# Designing a nanobody against a Helicobacter aldolase/epimerase domain

The target was a dihydroneopterin aldolase/epimerase domain-containing protein from Helicobacter.

Target sequence: MPQSYEIVLENLSTQVIIGTLPSERERAQRVRIEAYICYERDGEAFLDYAQVRESIITHLQQARYYLLEEACDGVVAMLCARFPLITKLTLTLKKPDIFQDCCVGIRKSYP

Starting nanobody, numbered sequentially: QVQLVESGGGLVQAGGSLRLSCAASGSIKVPLAMGWYRQAPGKQRELVAAILINGYTFYADSVKGRFTISRDNAKNTVYLQMNSLKPGDTAVYYCNLIVLRGFRPGRYWGQGTQVTVSS

The predicted pose of the binder on its target:
Amino acid sequence: MPQSYEIVLENLSTQVIIGTLPSERERAQRVRIEAYICYERDGEAFLDYAQVRESIITHLQQARYYLLEEACDGVVAMLCARFPLITKLTLTLKKPDIFQDCCVGIRKSYP
Amino acid sequence: QVQLVESGGGLVQAGGSLRLSCAASGSIKVPLAMGWYRQAPGKQRELVAAILINGYTFYADSVKGRFTISRDNAKNTVYLQMNSLKPGDTAVYYCNLIVLRGFRPGRYWGQGTQVTVSS
């Protein structure tokens, strides 16, 4: 019988090109990433959280998205394509360094 | 429902080329990605290439530089151009469509098309 599990990725940070401002297109900024990823396991198949982590970082660094909304949609689509065991996920991307008094981000749930 | 029809498989000598096509028909909701997976005898199904709704592409390391995925949105069709084929590329190739649906991503699979690469 399949069993359901959830990968919890919290406090993941990396430097990426993201945003529409000229300075943002020229200089990477810190992005903070949180992901909660449900999968079903049947037999020996499993979802490798190290590969998931690396896939998120690599995709964001290569894609150079303009909007956080675009980045959320792209990472979710990438994860679903690379990891067919995923059944549900929630992704949050934040730009912690753009305002002195708050941390802003975009969250996307899938479905 | 959605139906996926693959075509273009066959027998080819090493170094040759094939082009796979996958046409999607039926009620297509919110597409996220289309792609190609393959399964050799005794092995698990593995990702070969995918194209996301935003146009971004992925390739398995073993096919980078040799295979190219593309999409024709007007025809709801995804293509895989396979060049410089090797015997290790022999497998059943499955088209996959990922859509947003309710509480789960919906995954649709084609019937598979055999690709055989002889030495």
């Amino acid at each position: 019988m399949p069993q359901s599990y959830e990968i919890v990725l919290e406090n993941l940070s990396t430097q990426v090109i993201i945003g529409t401002l000229p300075s943002e297109r020229e200089r990477a900024q810190r992005v903070r990433i949180e992901a909660y990823i449900c999968y079903e396991r049947d037999g020996e198949a499993f979802l490798d959280y190290a590969q998931v982590r690396e896939s998120i970082i690599t995709h964001l660094q290569q894609a150079r998205y303009y909007l956080l909304e675009e980045a959320c949609d792209g990472v979710v689509a990438m994860l679903c394509a690379r990891f067919p065991l995923i059944t549900k996920l929630t992704l949050t991307l934040k730009k912690p360094d753009i305002f002195q008094d708050c941390c802003v981000g975009i969250r996307k749930s899938y479905p | 429902q959605v139906q996926l029809v693959e075509s273009g498989g066959g027998l080819v000598q090493a170094g040759g080329s094939l082009r796979l096509s996958c046409a999607a028909s039926g009620s297509i909701k919110v597409p996220l990605a289309m792609g190609w997976y393959r399964q050799a005898p005794g092995k698990q199904r593995e990702l070969v290439a995918a194209i996301l709704i935003n146009g971004y592409t992925f390739y398995a390391d073993s096919v980078k530089g040799r295979f190219t995925i593309s999409r024709d949105n007007a025809k709801n069709t995804v293509y895989l151009q396979m060049n410089s084929l090797k015997p290790g590329d022999t497998a059943v190739y499955y088209c996959n469509l990922i859509v947003l649906r309710g509480f789960r991503p919906g995954r649709y699979w084609g019937q598979g098309t055999q690709v055989t690469v002889s030495s």

Every structure and binding effect here is a computational prediction, and none was measured.

## I98→L

In the binder's CDR3, I98 lay against target C80 and A81. Exchanging it for its isomer leucine was predicted to be tolerated. L98 kept C80 and traded A81 for Y110, apparently an even exchange. The starting design remained the reference for comparison.

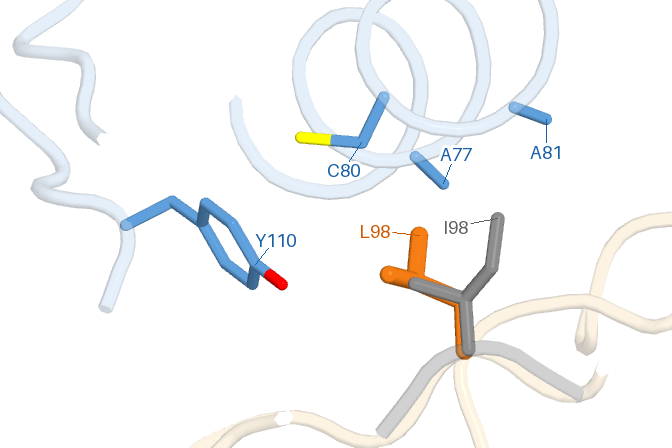
I98→L is shown with target A77, C80, A81 and Y110, the old side chain in gray, the new in orange and the target in blue. The close-ups each come from a single predicted structure, whose polar contacts are dashed; a bond that most other predictions lack is treated as absent in the text.

## L52→A, F58→D, I98→V and G102→F

In CDR2, L52 rested on target A77 and M78, and F58 on M78 and R82. In CDR3, I98 touched target C80 and A81, while G102 grazed P111. Computed binding went down, and the candidate could not be placed reliably. Stripping nonpolar cover from the helix around target M78 may have hurt, but no single swap could be blamed.

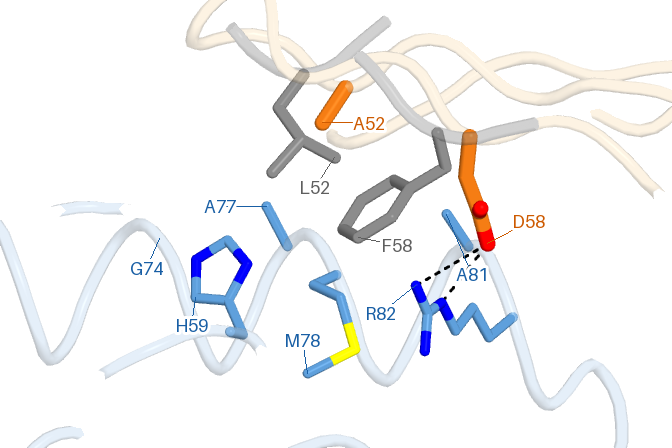
L52→A and F58→D are drawn with target A77, M78, A81 and R82.

## L52→G, Y56→L, R104→Y and R107→Q

Besides L52, this candidate changed CDR2's Y56, which lay on target H59 and A63, and two CDR3 arginines. R104 had no lasting partner, whereas R107 touched target P84 and hydrogen-bonded to the backbone of C80. The combination underperformed in silico and gave no dependable complex. Shortening three contacting side chains plausibly removed too much packing.

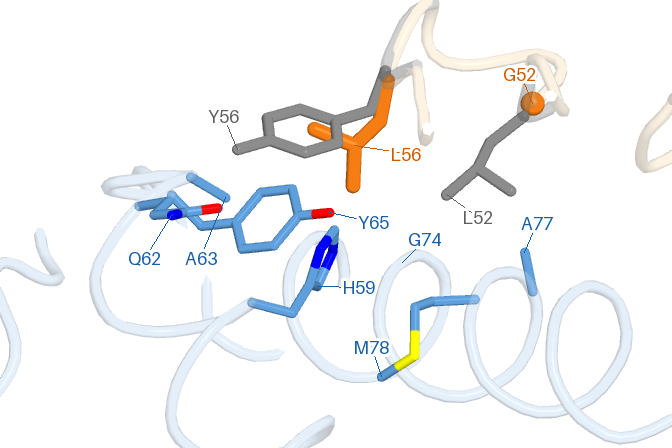
Y56→L and L52→G are overlaid on the earlier pose, near target H59, A63, A77 and M78.

## R101→L, F103→W and R107→I

CDR3's R101 and F103 only brushed target P111, while R107 engaged C80 and P84. The result was a predicted loss, with an uncertain binding mode. Isoleucine has no side-chain hydrogen-bond donor to offer target C80, one possible cause among the three swaps.

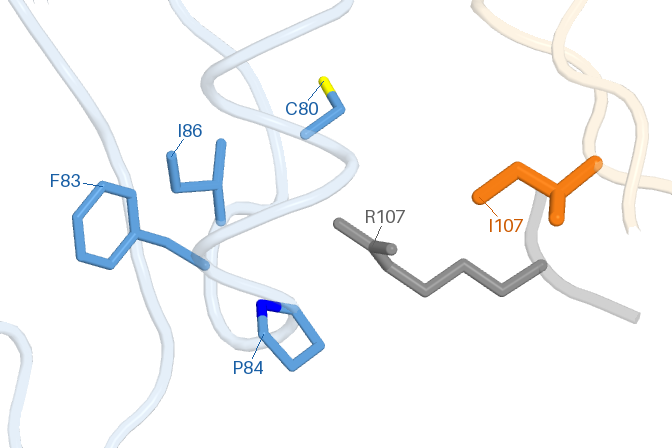
R107→I is shown beside target C80, F83, P84 and I86.

## L52→Y, Y56→F, L100→F and R107→K

Three swaps fell on binder contacts: L52 with target A77 and M78, Y56 with H59 and A63, and R107 with C80 and P84. CDR3's L100 had no consistent partner. This candidate was expected to be a weaker binder. Without a trustworthy structure, the cause remained open.

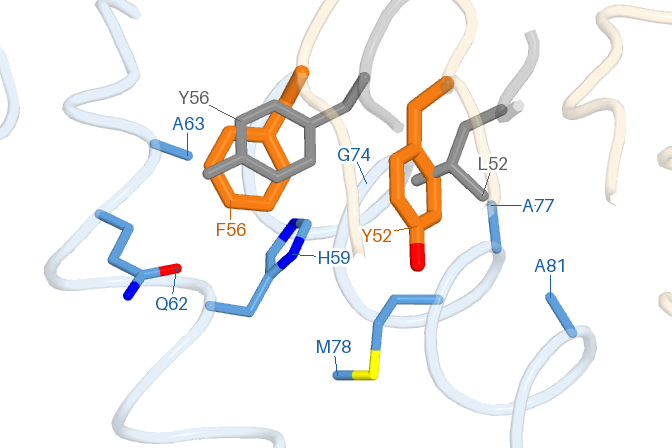
L52→Y and Y56→F appear with target H59, A63, A77 and M78.

## L52→Y

Here only binder L52, on target A77 and M78, was changed. The swap was predicted to be damaging, and the model settled on no convincing arrangement. A rigid ring may fit poorly against this helix, which could also account for the preceding result.

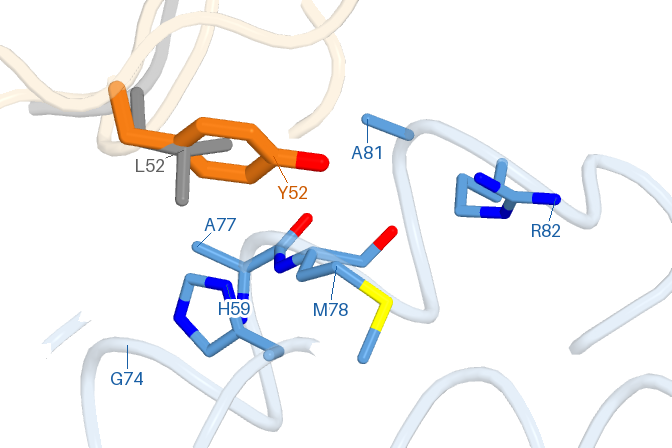
L52→Y is overlaid on the earlier pose, near target G74, A77, M78 and A81.

## Y56→F, I98→A and R107→Y

Binder Y56 had covered target H59 and A63, I98 had met C80 and A81, and R107 had reached C80 and P84. Computed binding went up sharply, and this candidate became the reference.

Y107 lay across target C80, P84 and I86 and hydrogen-bonded to the backbone of I86. F56 added target Q62, while A98 retained only C80. Elsewhere, binder L32, A33 and F103 gained packing on target C80, A81 and P111, respectively. Tyrosine's flat ring and polar tip seemed well suited to this loop, and a smaller residue 98 may have allowed a closer approach, though the three effects were not separated.

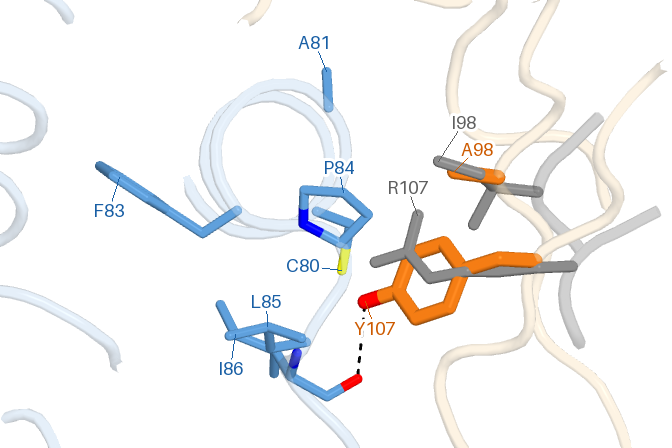
R107→Y and I98→A are drawn with target C80, A81, P84 and I86.

## F103→G

CDR3's F103 now sat against target P111. With the side chain removed, the candidate outperformed the reference in silico and replaced it. G103 only skimmed target Y110 and P111, and binder R104 lost a hydrogen bond to the P111 backbone. The contacts did not explain the gain; glycine may have let the loop bend more comfortably.

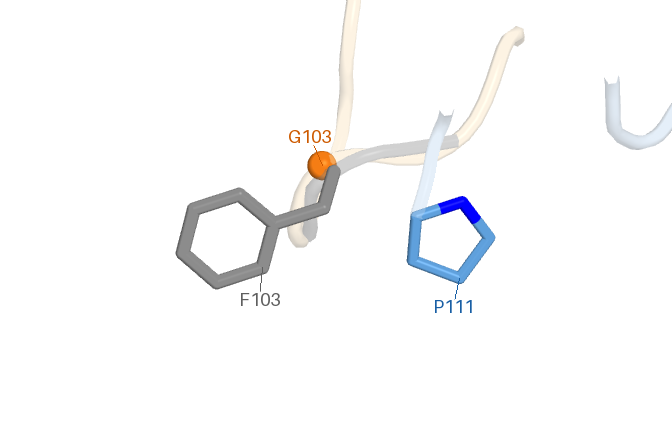
F103→G is shown beside target P111.

## Y107→W

Binder Y107 contacted target C80, P84 and I86, with a hydrogen bond to the I86 backbone. Tryptophan brought a large predicted loss. W107 touched target C80, F83 and P84 but lost I86 entirely, while binder R104 and P105 came away from target K88 and I86. The bulkier ring, lacking tyrosine's hydroxyl, probably missed that bond and disturbed the neighboring loop.

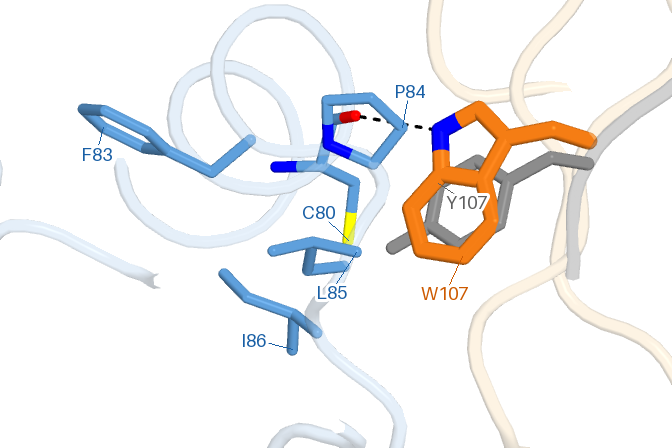
Y107→W appears with target C80, F83, P84 and I86.

## A33→M, F56→T and A98→Y

A33 in CDR1 rested on target A81, A98 on C80, and F56 on H59, Q62 and A63. The candidate was expected to be a much weaker binder and had no reliable placement. Enlarging both alanines could have crowded the helix, while threonine offered less surface than phenylalanine.

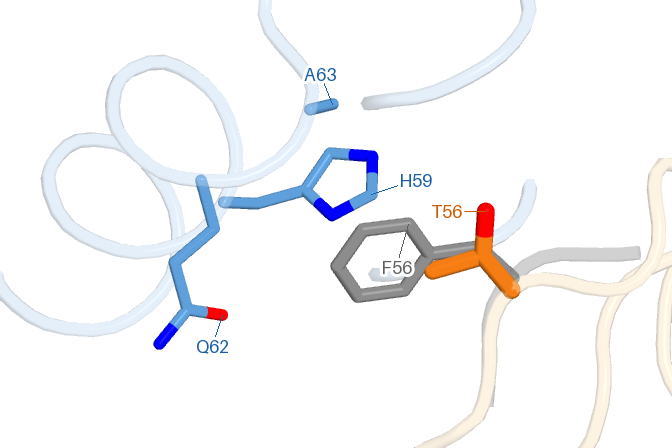
F56→T is overlaid on the earlier pose, near target H59, Q62 and A63.

## N54→G

CDR2's N54 hydrogen-bonded to target Y65. Removing its side chain was predicted to be severely damaging and left the complex ill-defined. The amide probably anchored CDR2, although glycine might also have loosened the loop itself.

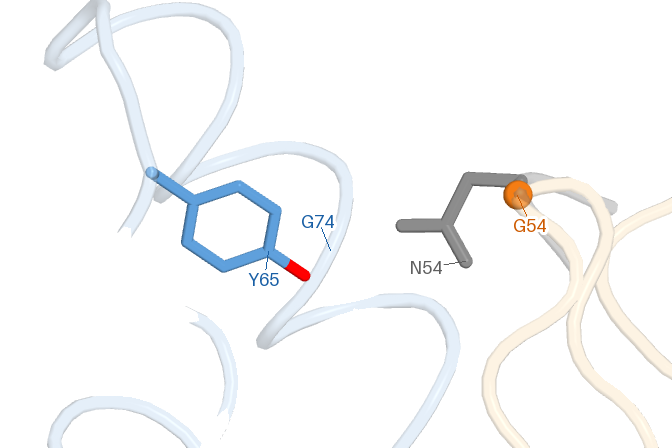
N54→G is drawn with target Y65 and G74.

## A33→S

Binder A33 packed against target A81. With serine, computed binding held steady, and the reference stayed. S33 made only glancing contact with target A77 and A81, suggesting that a small polar group fitted but added nothing.

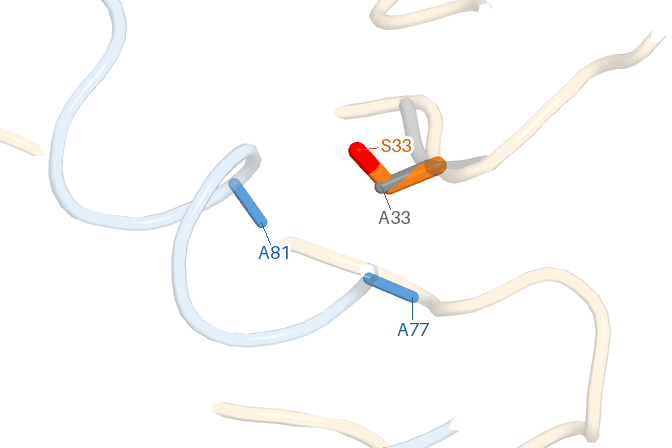
A33→S is shown with target A77 and A81.

## L52→W

Binder L52 still lay on target A77 and M78. The tryptophan candidate underperformed badly in silico, yielding no credible complex. Together with the tyrosine result, this suggested too little room for a large aromatic ring.

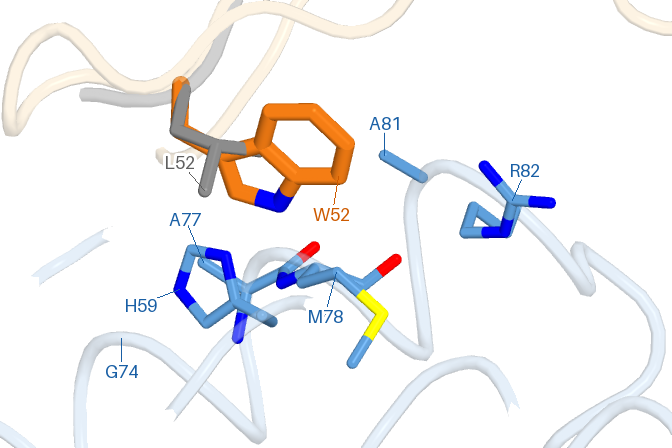
L52→W is overlaid on the earlier pose, near target G74, A77, M78 and A81.

## V30→R, F58→L, G102→R and P105→I

CDR1's V30 had no regular partner, and F58 now touched target H59 and M78. In CDR3, G102 brushed target P111, and P105 met C80, I86 and T87. The combination was predicted to be advantageous and became the reference.

I105 packed against target C80 and T87 and formed a backbone-to-backbone hydrogen bond with T87. Binder R104 left the like-charged target K88 to rest on T87 and form a salt bridge with E40. L58 covered target M78 and R82, and L100 gained P111, while A98 lost C80. Neither new arginine made steady contact. Replacing proline, which lacks a backbone NH, may have enabled pairing with the target strand, but that swap was never tested alone.

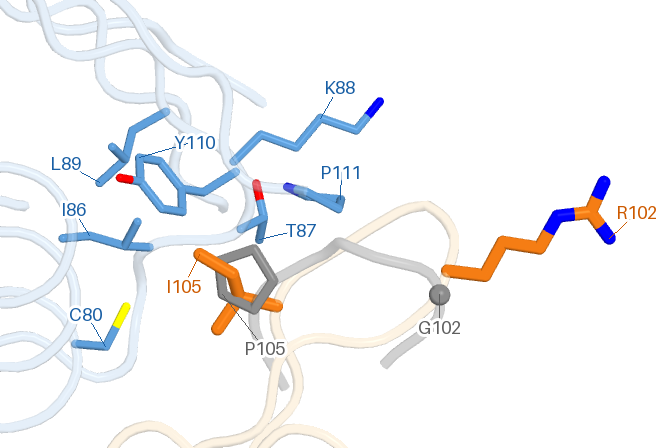
P105→I and G102→R appear with target C80, T87, K88 and P111.

## L32→D, F56→Q, R104→K and I105→Y

CDR1's L32 lay on target A77 and C80, and F56 on H59, Q62 and A63. R104 and I105 held target T87, with R104 also reaching E40 and I105 touching C80. Computed binding went down steeply.

The nanobody docked differently. D32 moved to target P84, Q56 hydrogen-bonded to Y110, and K104 grazed D48 and Q51. Y105 lay on target L47, F83 and P84, with hydrogen bonds to Q51 and L85. Making nonpolar contact residues charged or polar may have undermined the original arrangement.

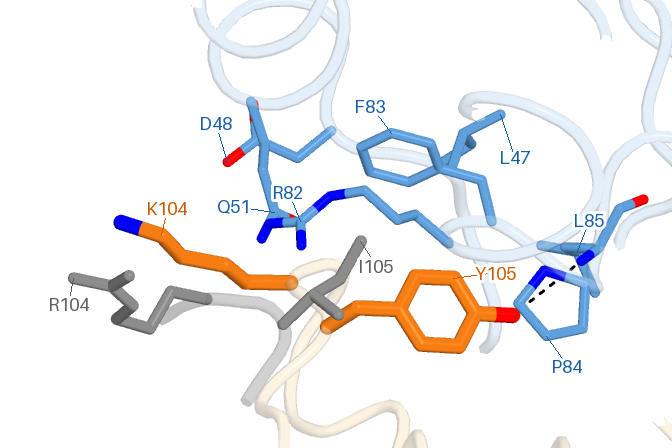
I105→Y and R104→K are shown with target L47, D48, Q51, F83 and P84, the old binder overlaid on the new pose.

## L58→I

Binder L58 touched target M78 and R82. Isoleucine was predicted to be tolerated, leaving the reference in place. I58 kept only target M78, so the R82 contact appeared dispensable at this position.

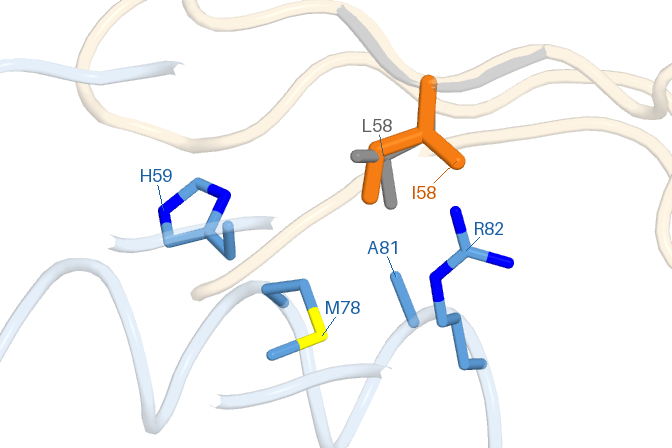
L58→I is drawn with target M78 and R82.

## K29→S, L100→I and R104→E

CDR1's K29 had no stable contact, L100 met target Y110 and P111, and R104 paired with E40 while resting on T87. Computed binding was essentially unchanged, so the swaps were not kept. S29 stayed unengaged, I100 retained target P111, and I105 picked up Y110. E104 still touched target T87 but faced the like charge of E40. The salt bridge therefore seemed inessential, unless other changes offset its loss.

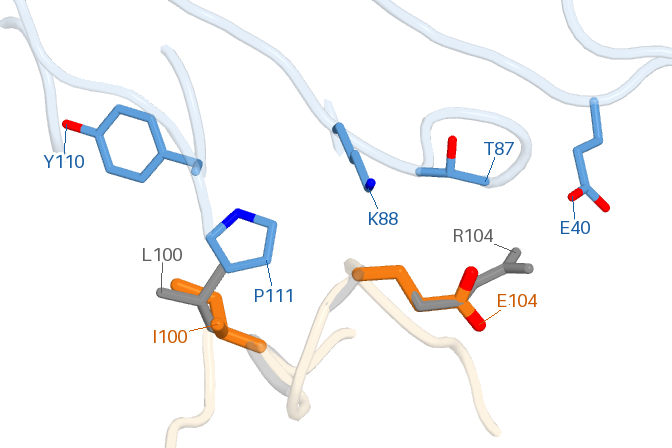
R104→E and L100→I appear with target E40, T87, Y110 and P111.

## The resulting design

The best design overall carried V30→R, Y56→F, F58→L, I98→A, G102→R, F103→G, P105→I and R107→Y. It had a confidently modelled interface and was expected to be a much stronger binder than the starting nanobody.

Final sequence: QVQLVESGGGLVQAGGSLRLSCAASGSIKRPLAMGWYRQAPGKQRELVAAILINGFTLYADSVKGRFTISRDNAKNTVYLQMNSLKPGDTAVYYCNLAVLRRGRIGYYWGQGTQVTVSS

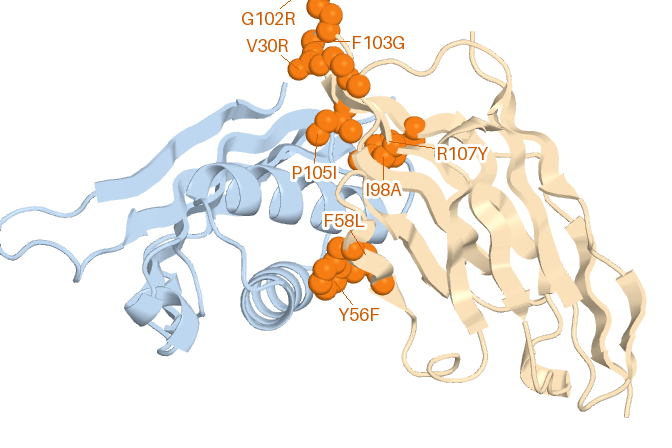
The final complex shows the target in pale blue, the binder in pale orange and the changed side chains as orange spheres.

## What the target wants from a binder

The predictions favored nonpolar cover over the target helix spanning A77 to R82: leucines at binder positions 32 and 52, a small residue at 33, and leucine or isoleucine at 58. Framework Y37 hydrogen-bonded to the backbone of target A81 and R82, with binder L47 and W109 resting on target R82 and P84, though these three were never varied. Nearby, the preferred designs placed N54 on target Y65 and phenylalanine at 56 against H59, Q62 and A63.

In CDR3, the predictions favored tyrosine at 107, packing on target C80 and P84 while bonding to the I86 backbone, and glycine at 103. Alanine at 98 and isoleucine at 105, the latter pairing with target T87, belonged to successful combinations. The charge at 104 seemed to matter less.

The clearest swaps to avoid, each predicted to be damaging alone, were tyrosine or tryptophan at binder position 52, glycine at 54 and tryptophan at 107.